# Editing a minibinder against the bacterial protein IMW88_02080

The surface this binder covers on IMW88_02080, a bacterial UPF0234 protein, is a helix and its neighbouring loops, where nonpolar side chains lie among charged ones. The binder is a helical protein of 93 residues. All structures and outcomes here are computed rather than measured, with each edit's effect inferred from a predicted model of the interface.

Target sequence: MPSFDIVSRADLQLIDNAVNITRKEIANRFDFKDVPVELDLRKKEHLLVITTESEMKLNQIIDVLLSRTMRQGVDVKMYDLSKPVEPTGKLIRKTIPIRNGLSQEEAKKLVKYIKELGLKVQASVMDDMVRVSGKKIDDLQTVIQHCKKAPFDFALQFVNMKS

Starting binder: QSRIRALRYELASVAERLQKAAEYSKSEDPPERYYAYVLARRARGQFESLQRAAEREARESRGDARERALARILFKMLKKLEKDIEKLEREIQ

This is the structural model for those sequences.
């Protein structure tokens, strides 16, 4: 039976690519000469930690990161930018969690939304993801298109398409 | 002094962020519209920090006429930028 999975988990290789490009772009800027900059992508912990000298420099680094992440095809909703900046010696640090799965509430919102489309599909919560199945691949594609346009406050990726 | 020049540079950075946000806010691609929202929120936060810094500079400066004139120019820039931010926030929401 045709199916696919809806997850909220970016390919960390694409995020790693964006982080590496960000490091290179920042290193080539004259206004970052002699400015300490560290971007530490902790893949196992799903964290990105940025250390630099000031909030101004931090904000410039984040701007580049967000732009480069978009260019990798990764929705910037994958980053949690809400954590406050912390001092660390003479430097400052920003910890950016990267989304790793749907919450129970997010998954339930997604299932409800899909049911309200009125298509002949089944949607069920499976741990930190949602599985959608149905007889017609066209119905599954319609679900995907509606979910892409829906105003969720969490990012979605559509994976494991089976026919 | 140099503090006022630093504030002016940061205001220009906010304006650039807003221009980019306005461009992406018109996109048909939902992730790009969300990116515009993020840029707008970040511009708002930076603006509020700069506004507080400018107000502190004005309170501490009872300096000569040149410093007061520069401060007035700075506050005019802040007022215009706030208006631009509010306009963009309405368009995104």
């Amino acid at each position: 039976m045709p199916s696919f999975d809806i997850v909220s988990r970016a390919d960390l290789q694409l995020i790693d690519n964006a982080v590496n490009i960000t490091r290179k772009e920042i290193a080539n800027r004259f206004d970052f000469k002699d400015v300490p900059v560290e971007l530490d992508l902790r893949k196992k912990e799903h964290l990105l930690v940025i250390t630099t000298e000031s909030e101004m420099k931090l904000n410039q680094i984040i701007d580049v990161l967000l732009s480069r992440t978009m260019r990798q095809g990764v929705d910037v909703k994958m980053y949690d930018l809400s954590k406050p900046v912390e001092p660390t010696g003479k430097l400052i640090r920003k910890t950016i969690p990267i989304r790793n799965g749907l919450s129970q509430e997010e998954a339930k919102k997604l299932v409800k939304y899909i049911k309200e489309l009125g298509l002949k599909v089944q949607a069920s919560v499976m741990d930190d993801m949602v599985r959608v199945s149905g007889k017609k691949i066209d119905d599954l594609q319609t679900v995907i298109q509606h979910c892409k346009k829906a105003p969720f406050d969490f990012a979605l990726q559509f994976v494991n398409m089976k026919s | 002094q140099s503090r006022i020049r630093a504030l002016r540079y940061e205001l220009a950075s906010v304006a650039e962020r807003l221009q980019k946000a306005a461009e992406y806010s018109k996109s048909e691609d939902p992730p790009e519209r969300y990116y515009a929202y993020v840029l707008a929120r970040r511009a708002r936060g930076q603006f509020e920090s700069l506004q507080r810094a400018a107000e502190r500079e004005a309170r501490e400066s009872r300096g000569d006429a040149r410093e007061r004139a520069l401060a007035r120019i700075l506050f005019k820039m802040l007022k215009k930028l706030e208006k631009d931010i509010e306009k963009l926030e309405r368009e995104i929401q």

On the binder's first helix, Glu10 rests on target Met56 and Arg17 forms a salt bridge with target Asp63. On the second, Arg42 pairs with the same aspartate, while Pro31, Tyr34 and Tyr35 cover the target between Leu66 and Lys77. Each design edits the running best, initially this binder.

## Arginine 17 to valine, arginine 42 to glutamine

Predicted affinity falls sharply, and the binder has no reliable placement. Both salt-bridge partners of target Asp63 are gone, which may leave its charge poorly compensated.

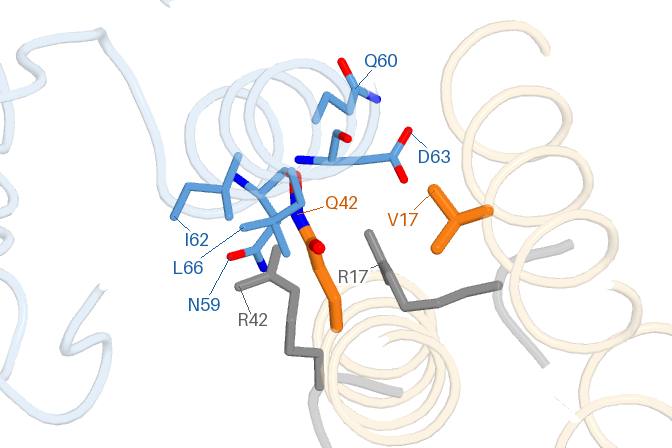
Arginine 17 to valine and arginine 42 to glutamine near target Asn59 and Asp63, with old side chains gray, new ones orange and target residues blue. Each close-up shows one of several predicted models, with close polar atoms joined by dashes; the text counts only contacts that most of the models share.

## Arginine 17 to tyrosine, tyrosine 35 to tryptophan

This pair is predicted to weaken binding greatly. It removes a charge beside target Asp63 and enlarges the ring that lay on target Leu66, Met70 and Val76. With no dependable model of the complex, either could be responsible.

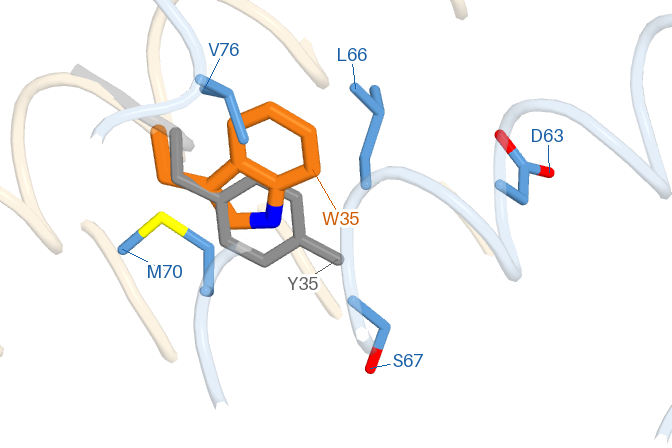
Tyrosine 35 to tryptophan, laid onto the earlier pose, near target Leu66, Met70 and Val76.

## Glutamate 10 to alanine

The edit is predicted to be neutral. Alanine still touches target Met56, suggesting that this contact needs no carboxylate.

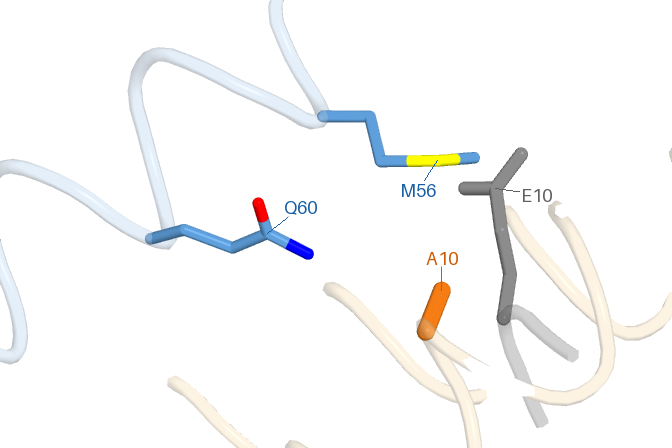
Glutamate 10 to alanine beside target Met56 and Gln60.

## Arginine 17 to lysine, arginine 42 to leucine

These edits are predicted to be strongly deleterious, and the binder's position becomes uncertain. Lysine keeps a positive charge, but leucine cannot reproduce Arg42's salt bridge or its hydrogen bond to the backbone of target Asn59.

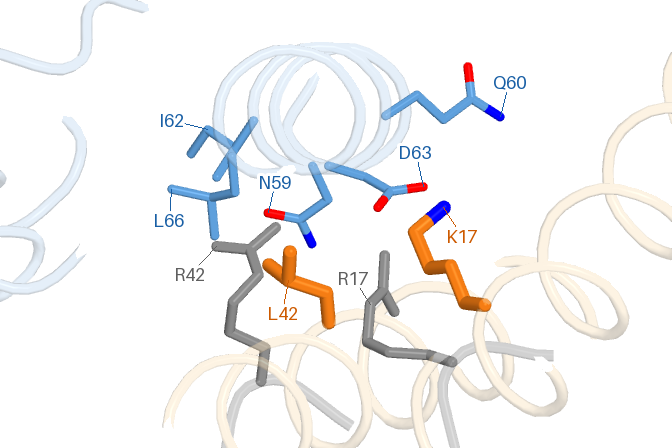
Arginine 17 to lysine and arginine 42 to leucine near target Asn59 and Asp63.

## Proline 30 to glutamine, tyrosine 35 to valine

Predicted affinity falls steeply, with no convincing complex. Binder Pro30 only grazed the target, so losing Tyr35's broad nonpolar contact is the likelier cause.

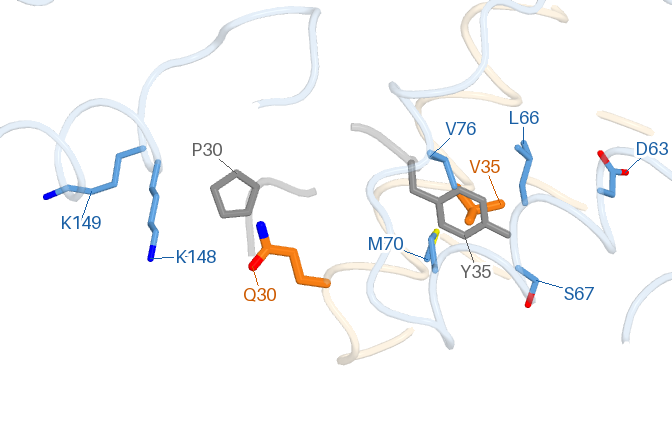
Proline 30 to glutamine and tyrosine 35 to valine, with target Met70, Val76 and Lys148.

## Serine 13 to phenylalanine

This edit is predicted to strengthen binding. Serine made no lasting contact from the first helix, whereas the ring reaches target Arg29, Asp31 and Gln60, probably filling unused space. Binder Glu10 also gains a hydrogen bond to that glutamine. This design becomes the running best.

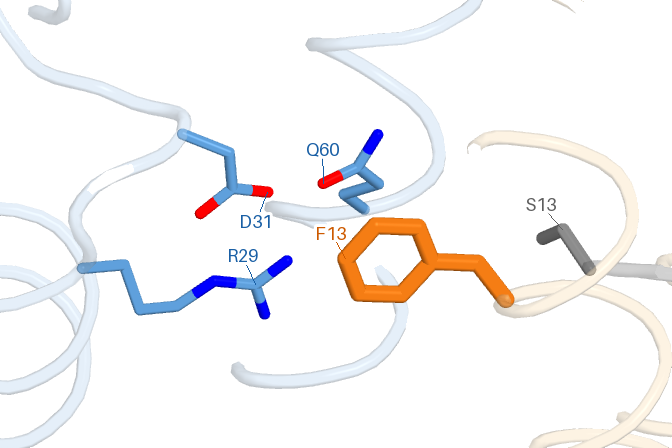
Serine 13 to phenylalanine beside target Arg29, Asp31 and Gln60.

## Lysine 20 to arginine, tyrosine 34 to asparagine

Predicted affinity rises sharply, and both edits carry forward. Tyr34 lay against target Val76 and Lys77. The smaller, polar asparagine stays against the lysine and hydrogen-bonds to target Asp75. Arg20 has no lasting contact, where lysine brushed target Ser67.

The binder also shifts, bringing its Tyr24, Tyr37 and Val38 onto target Met70, Lys77 and Val76, respectively. Binder Glu10 loses its hydrogen bond, Phe13 leaves target Arg29, and Pro31 loosens from target Asp75. The benefit may come from this new seating as a whole.

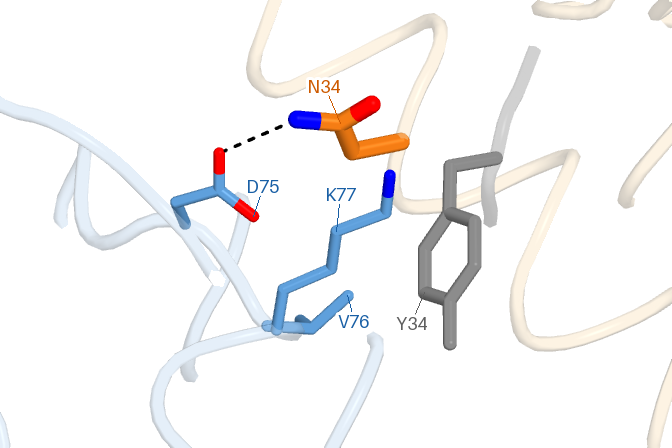
Tyrosine 34 to asparagine beside target Asp75, Val76 and Lys77.

## Proline 30 to aspartate, proline 31 to leucine, arginine 41 to lysine

Together these are predicted to boost binding, and all three are kept. At the start of the second helix, Asp30 forms a salt bridge with target Lys148 and Leu31 settles on target Gly73 and Asp75, where the prolines made little contact. Lys41 gives up arginine's salt bridge to target Asp153, but binder Tyr37 now hydrogen-bonds to that aspartate and to the backbone of target Pro151, plausibly compensating.

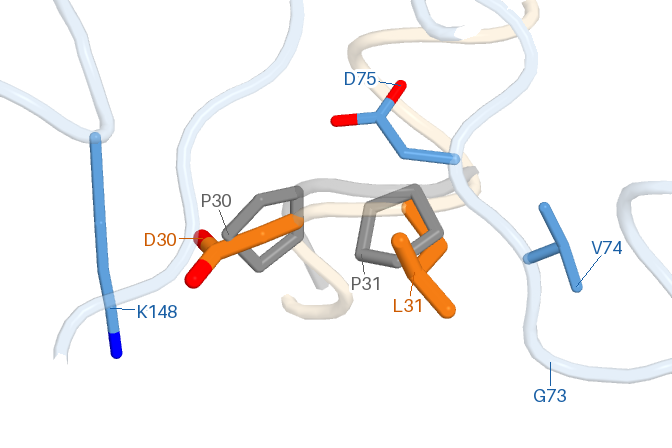
Proline 30 to aspartate and proline 31 to leucine near target Gly73, Asp75 and Lys148.

## Arginine 17 to tyrosine, glutamine 46 to methionine

Predicted affinity holds steady, so the running best stands. Tyr17 rests on target Asp63, and Met46 makes fuller contact with target Asn59. Binder positions 17 and 42 both lose their salt bridges to the aspartate, but Arg20 takes over, which may explain the tolerance.

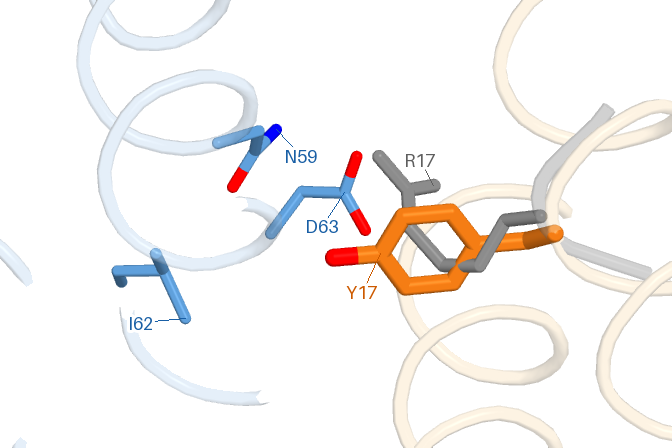
Arginine 17 to tyrosine near target Asn59, Ile62 and Asp63.

## Leucine 31 to isoleucine

The swap is predicted to be neutral. Isoleucine trades target Gly73 for Met70 and Val74, and binder Asn34 gains a hydrogen bond to target Lys77. Losing the binder's Asp30 salt bridge and Tyr37's bond to the target backbone may offset this.

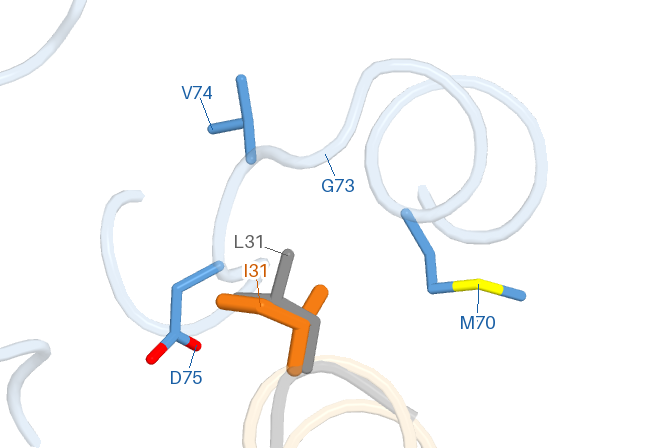
Leucine 31 to isoleucine among target Met70, Gly73, Val74 and Asp75.

## Glutamate 10 to alanine, arginine 33 to tyrosine, isoleucine 92 to phenylalanine

Predicted affinity barely moves. Tyr33 leans on target Lys149, which arginine only skimmed. Ala10 grazes target Met56 as glutamate did, and Phe92, on the third helix, just reaches target Pro151. These contacts appear peripheral.

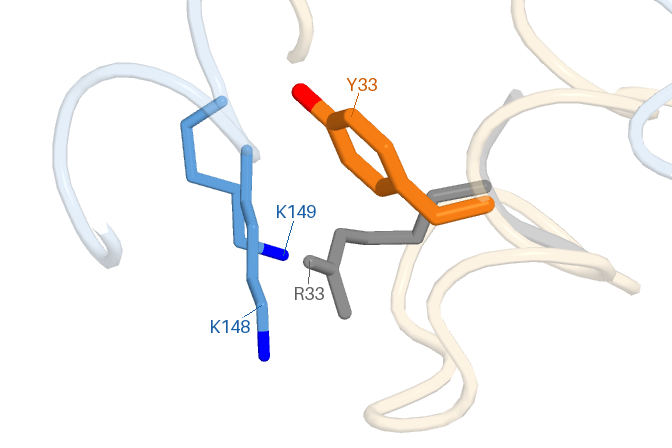
Arginine 33 to tyrosine beside target Lys148 and Lys149.

## Alanine 6 to glutamate, glutamine 46 to isoleucine

The predicted effect is neutral. Binder position 6 stays off the interface, while Ile46 sits against target Asn59. Added packing here and elsewhere may balance binder Arg42's lost hydrogen bond and salt bridge.

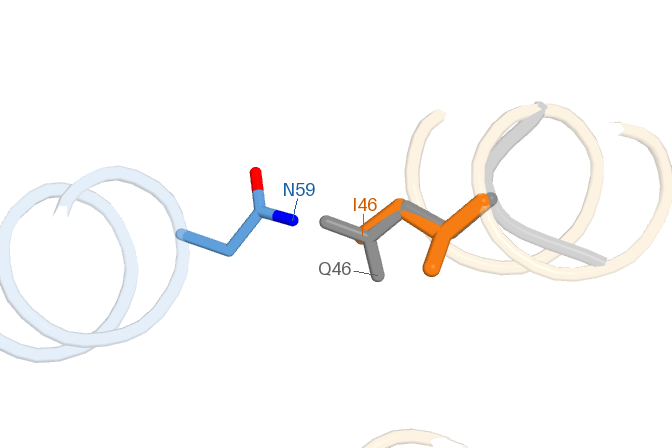
Glutamine 46 to isoleucine beside target Asn59.

## Arginine 33 to tyrosine

Alone, this edit leaves predicted affinity about level. Arginine brushed target Lys148 and Lys149, and tyrosine only brushes the latter, so neither seems to contribute much.

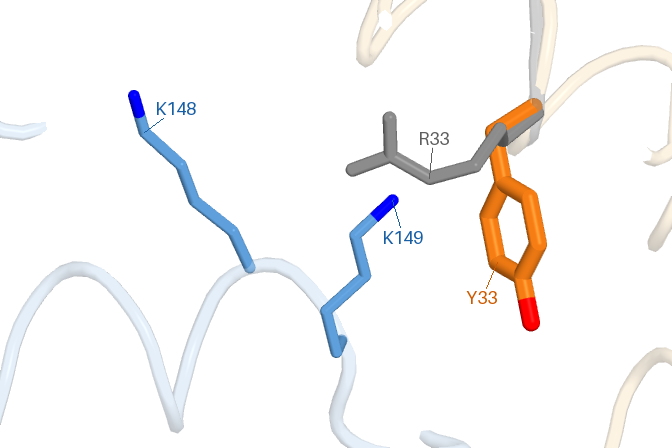
Arginine 33 to tyrosine near target Lys148 and Lys149.

## Phenylalanine 13 to asparagine, tyrosine 35 to methionine, leucine 39 to phenylalanine

The trio is predicted to diminish binding. Asn13 loses the ring's contact with target Gln60, while Met35 keeps tyrosine's neighbours and Phe39 presses more firmly on target Leu66. Losing Phe13 is a plausible cause, though methionine may also fit less well than a flat ring.

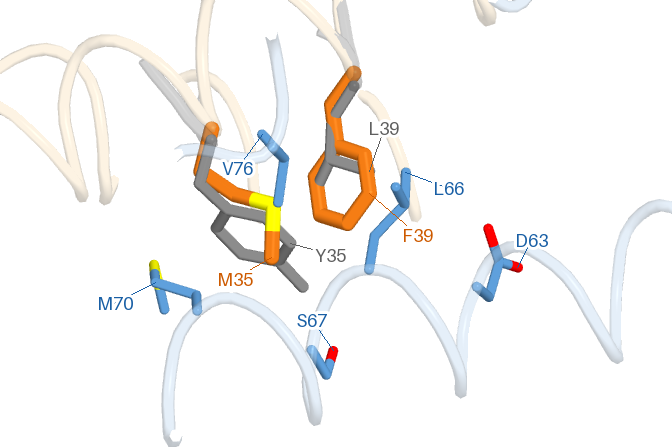
Tyrosine 35 to methionine and leucine 39 to phenylalanine near target Leu66, Met70 and Val76.

## Arginine 17 to valine, arginine 42 to glutamine

On the current running best, this pair is predicted to be beneficial, and it is adopted. Val17 scarcely meets target Asp63, and Gln42 retains only arginine's contact with target Leu81. Binder Arg20 now supplies the salt bridge, while Phe13 spreads onto target Asn59 and Asp63.

The same edits were predicted to be strongly deleterious in the starting binder. The intervening arrival of Arg20, Phe13 and the shifted pose probably makes the original arginines dispensable.

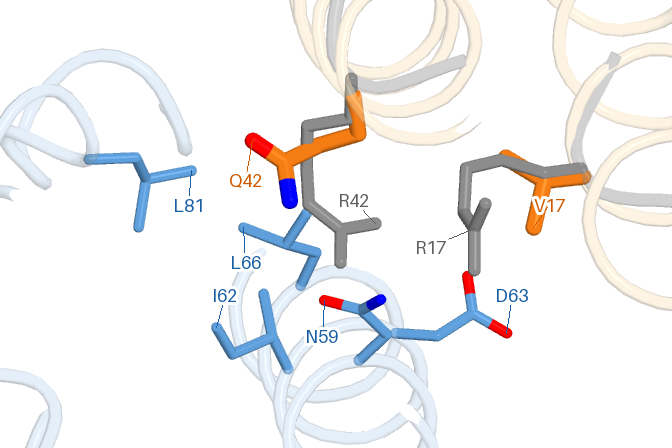
Arginine 17 to valine and arginine 42 to glutamine near target Asp63 and Leu81.

## Leucine 31 to phenylalanine, tyrosine 35 to phenylalanine, tyrosine 37 to aspartate

Predicted affinity falls heavily, leaving no trustworthy pose. Asp37 replaces a hydrogen-bond donor to target Asp153 with a like charge, which could repel it. Extra bulk at binder position 31 and the missing hydroxyl at 35 may also matter.

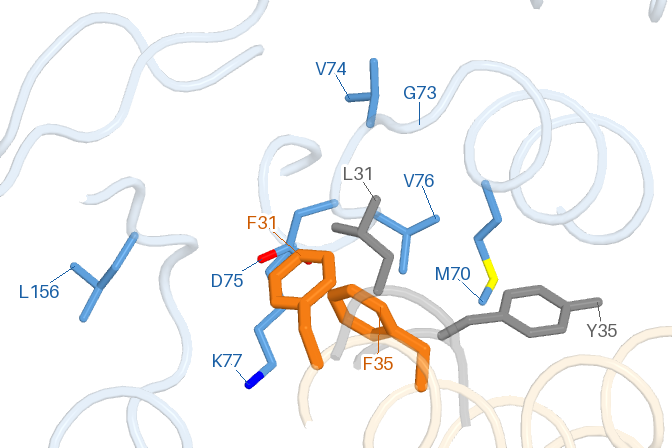
Leucine 31 to phenylalanine and tyrosine 35 to phenylalanine near target Met70, Asp75 and Val76.

## Glutamate 10 to lysine, tyrosine 35 to histidine

This design is predicted to weaken binding severely and cannot be placed reliably. The smaller, more polar histidine may suit target Leu66, Met70 and Val76 poorly, though the charge reversal beside target Met56 could contribute.

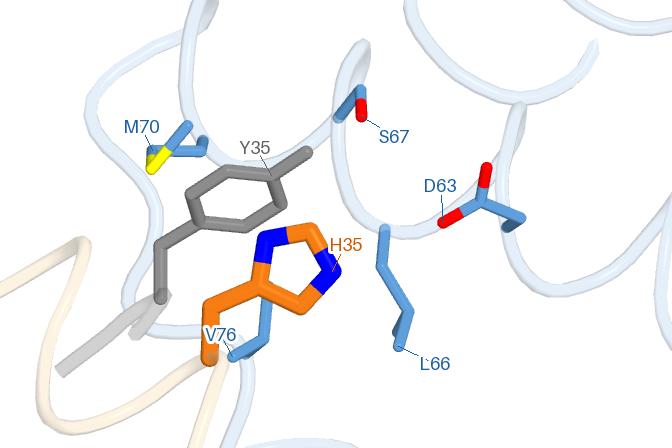
Tyrosine 35 to histidine beside target Leu66, Ser67, Met70 and Val76.

## What this target wants from a binder

The best design overall carries Phe13, Val17, Arg20, Asp30, Leu31, Asn34, Lys41 and Gln42. Its predicted affinity is far above the starting binder's, and its interface is modelled with confidence.

Final binder: QSRIRALRYELAFVAEVLQRAAEYSKSEDDLERNYAYVLAKQARGQFESLQRAAEREARESRGDARERALARILFKMLKKLEKDIEKLEREIQ

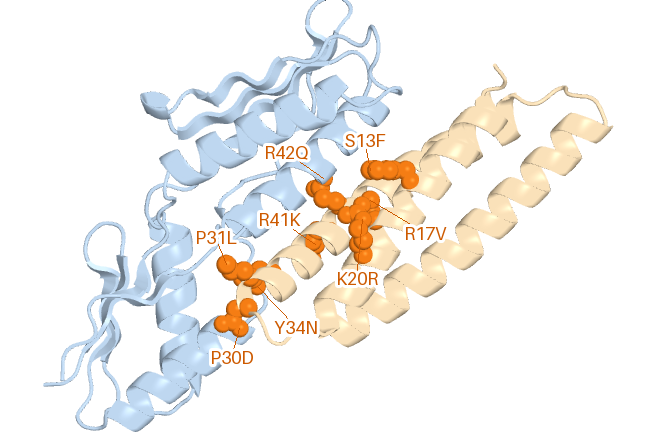
The final complex, with the target pale blue, the binder pale orange and side chains that differ from the start as orange spheres.

The predictions favor two aromatic anchors on the binder: Phe13 along the target helix from Met56 to Asp63, and Tyr35 over target Leu66, Met70 and Val76, supported by binder Tyr24 and Val38. They also favor a positive partner for target Asp63, which Arg20 supplies in the final pose.

Against the target's loops, the favored combination is an acid at binder position 30 for Lys148, an aliphatic side chain at 31, asparagine at 34 for Asp75, and tyrosine at 37 for Pro151 and Asp153. Binder positions 33 and 46 appear more forgiving.

The predictions argue against leaving target Asp63 unpaired, placing an acid beside target Asp153, or replacing binder Tyr35. Every design lacking that tyrosine loses predicted affinity, although all three warnings rest on edits made in combination.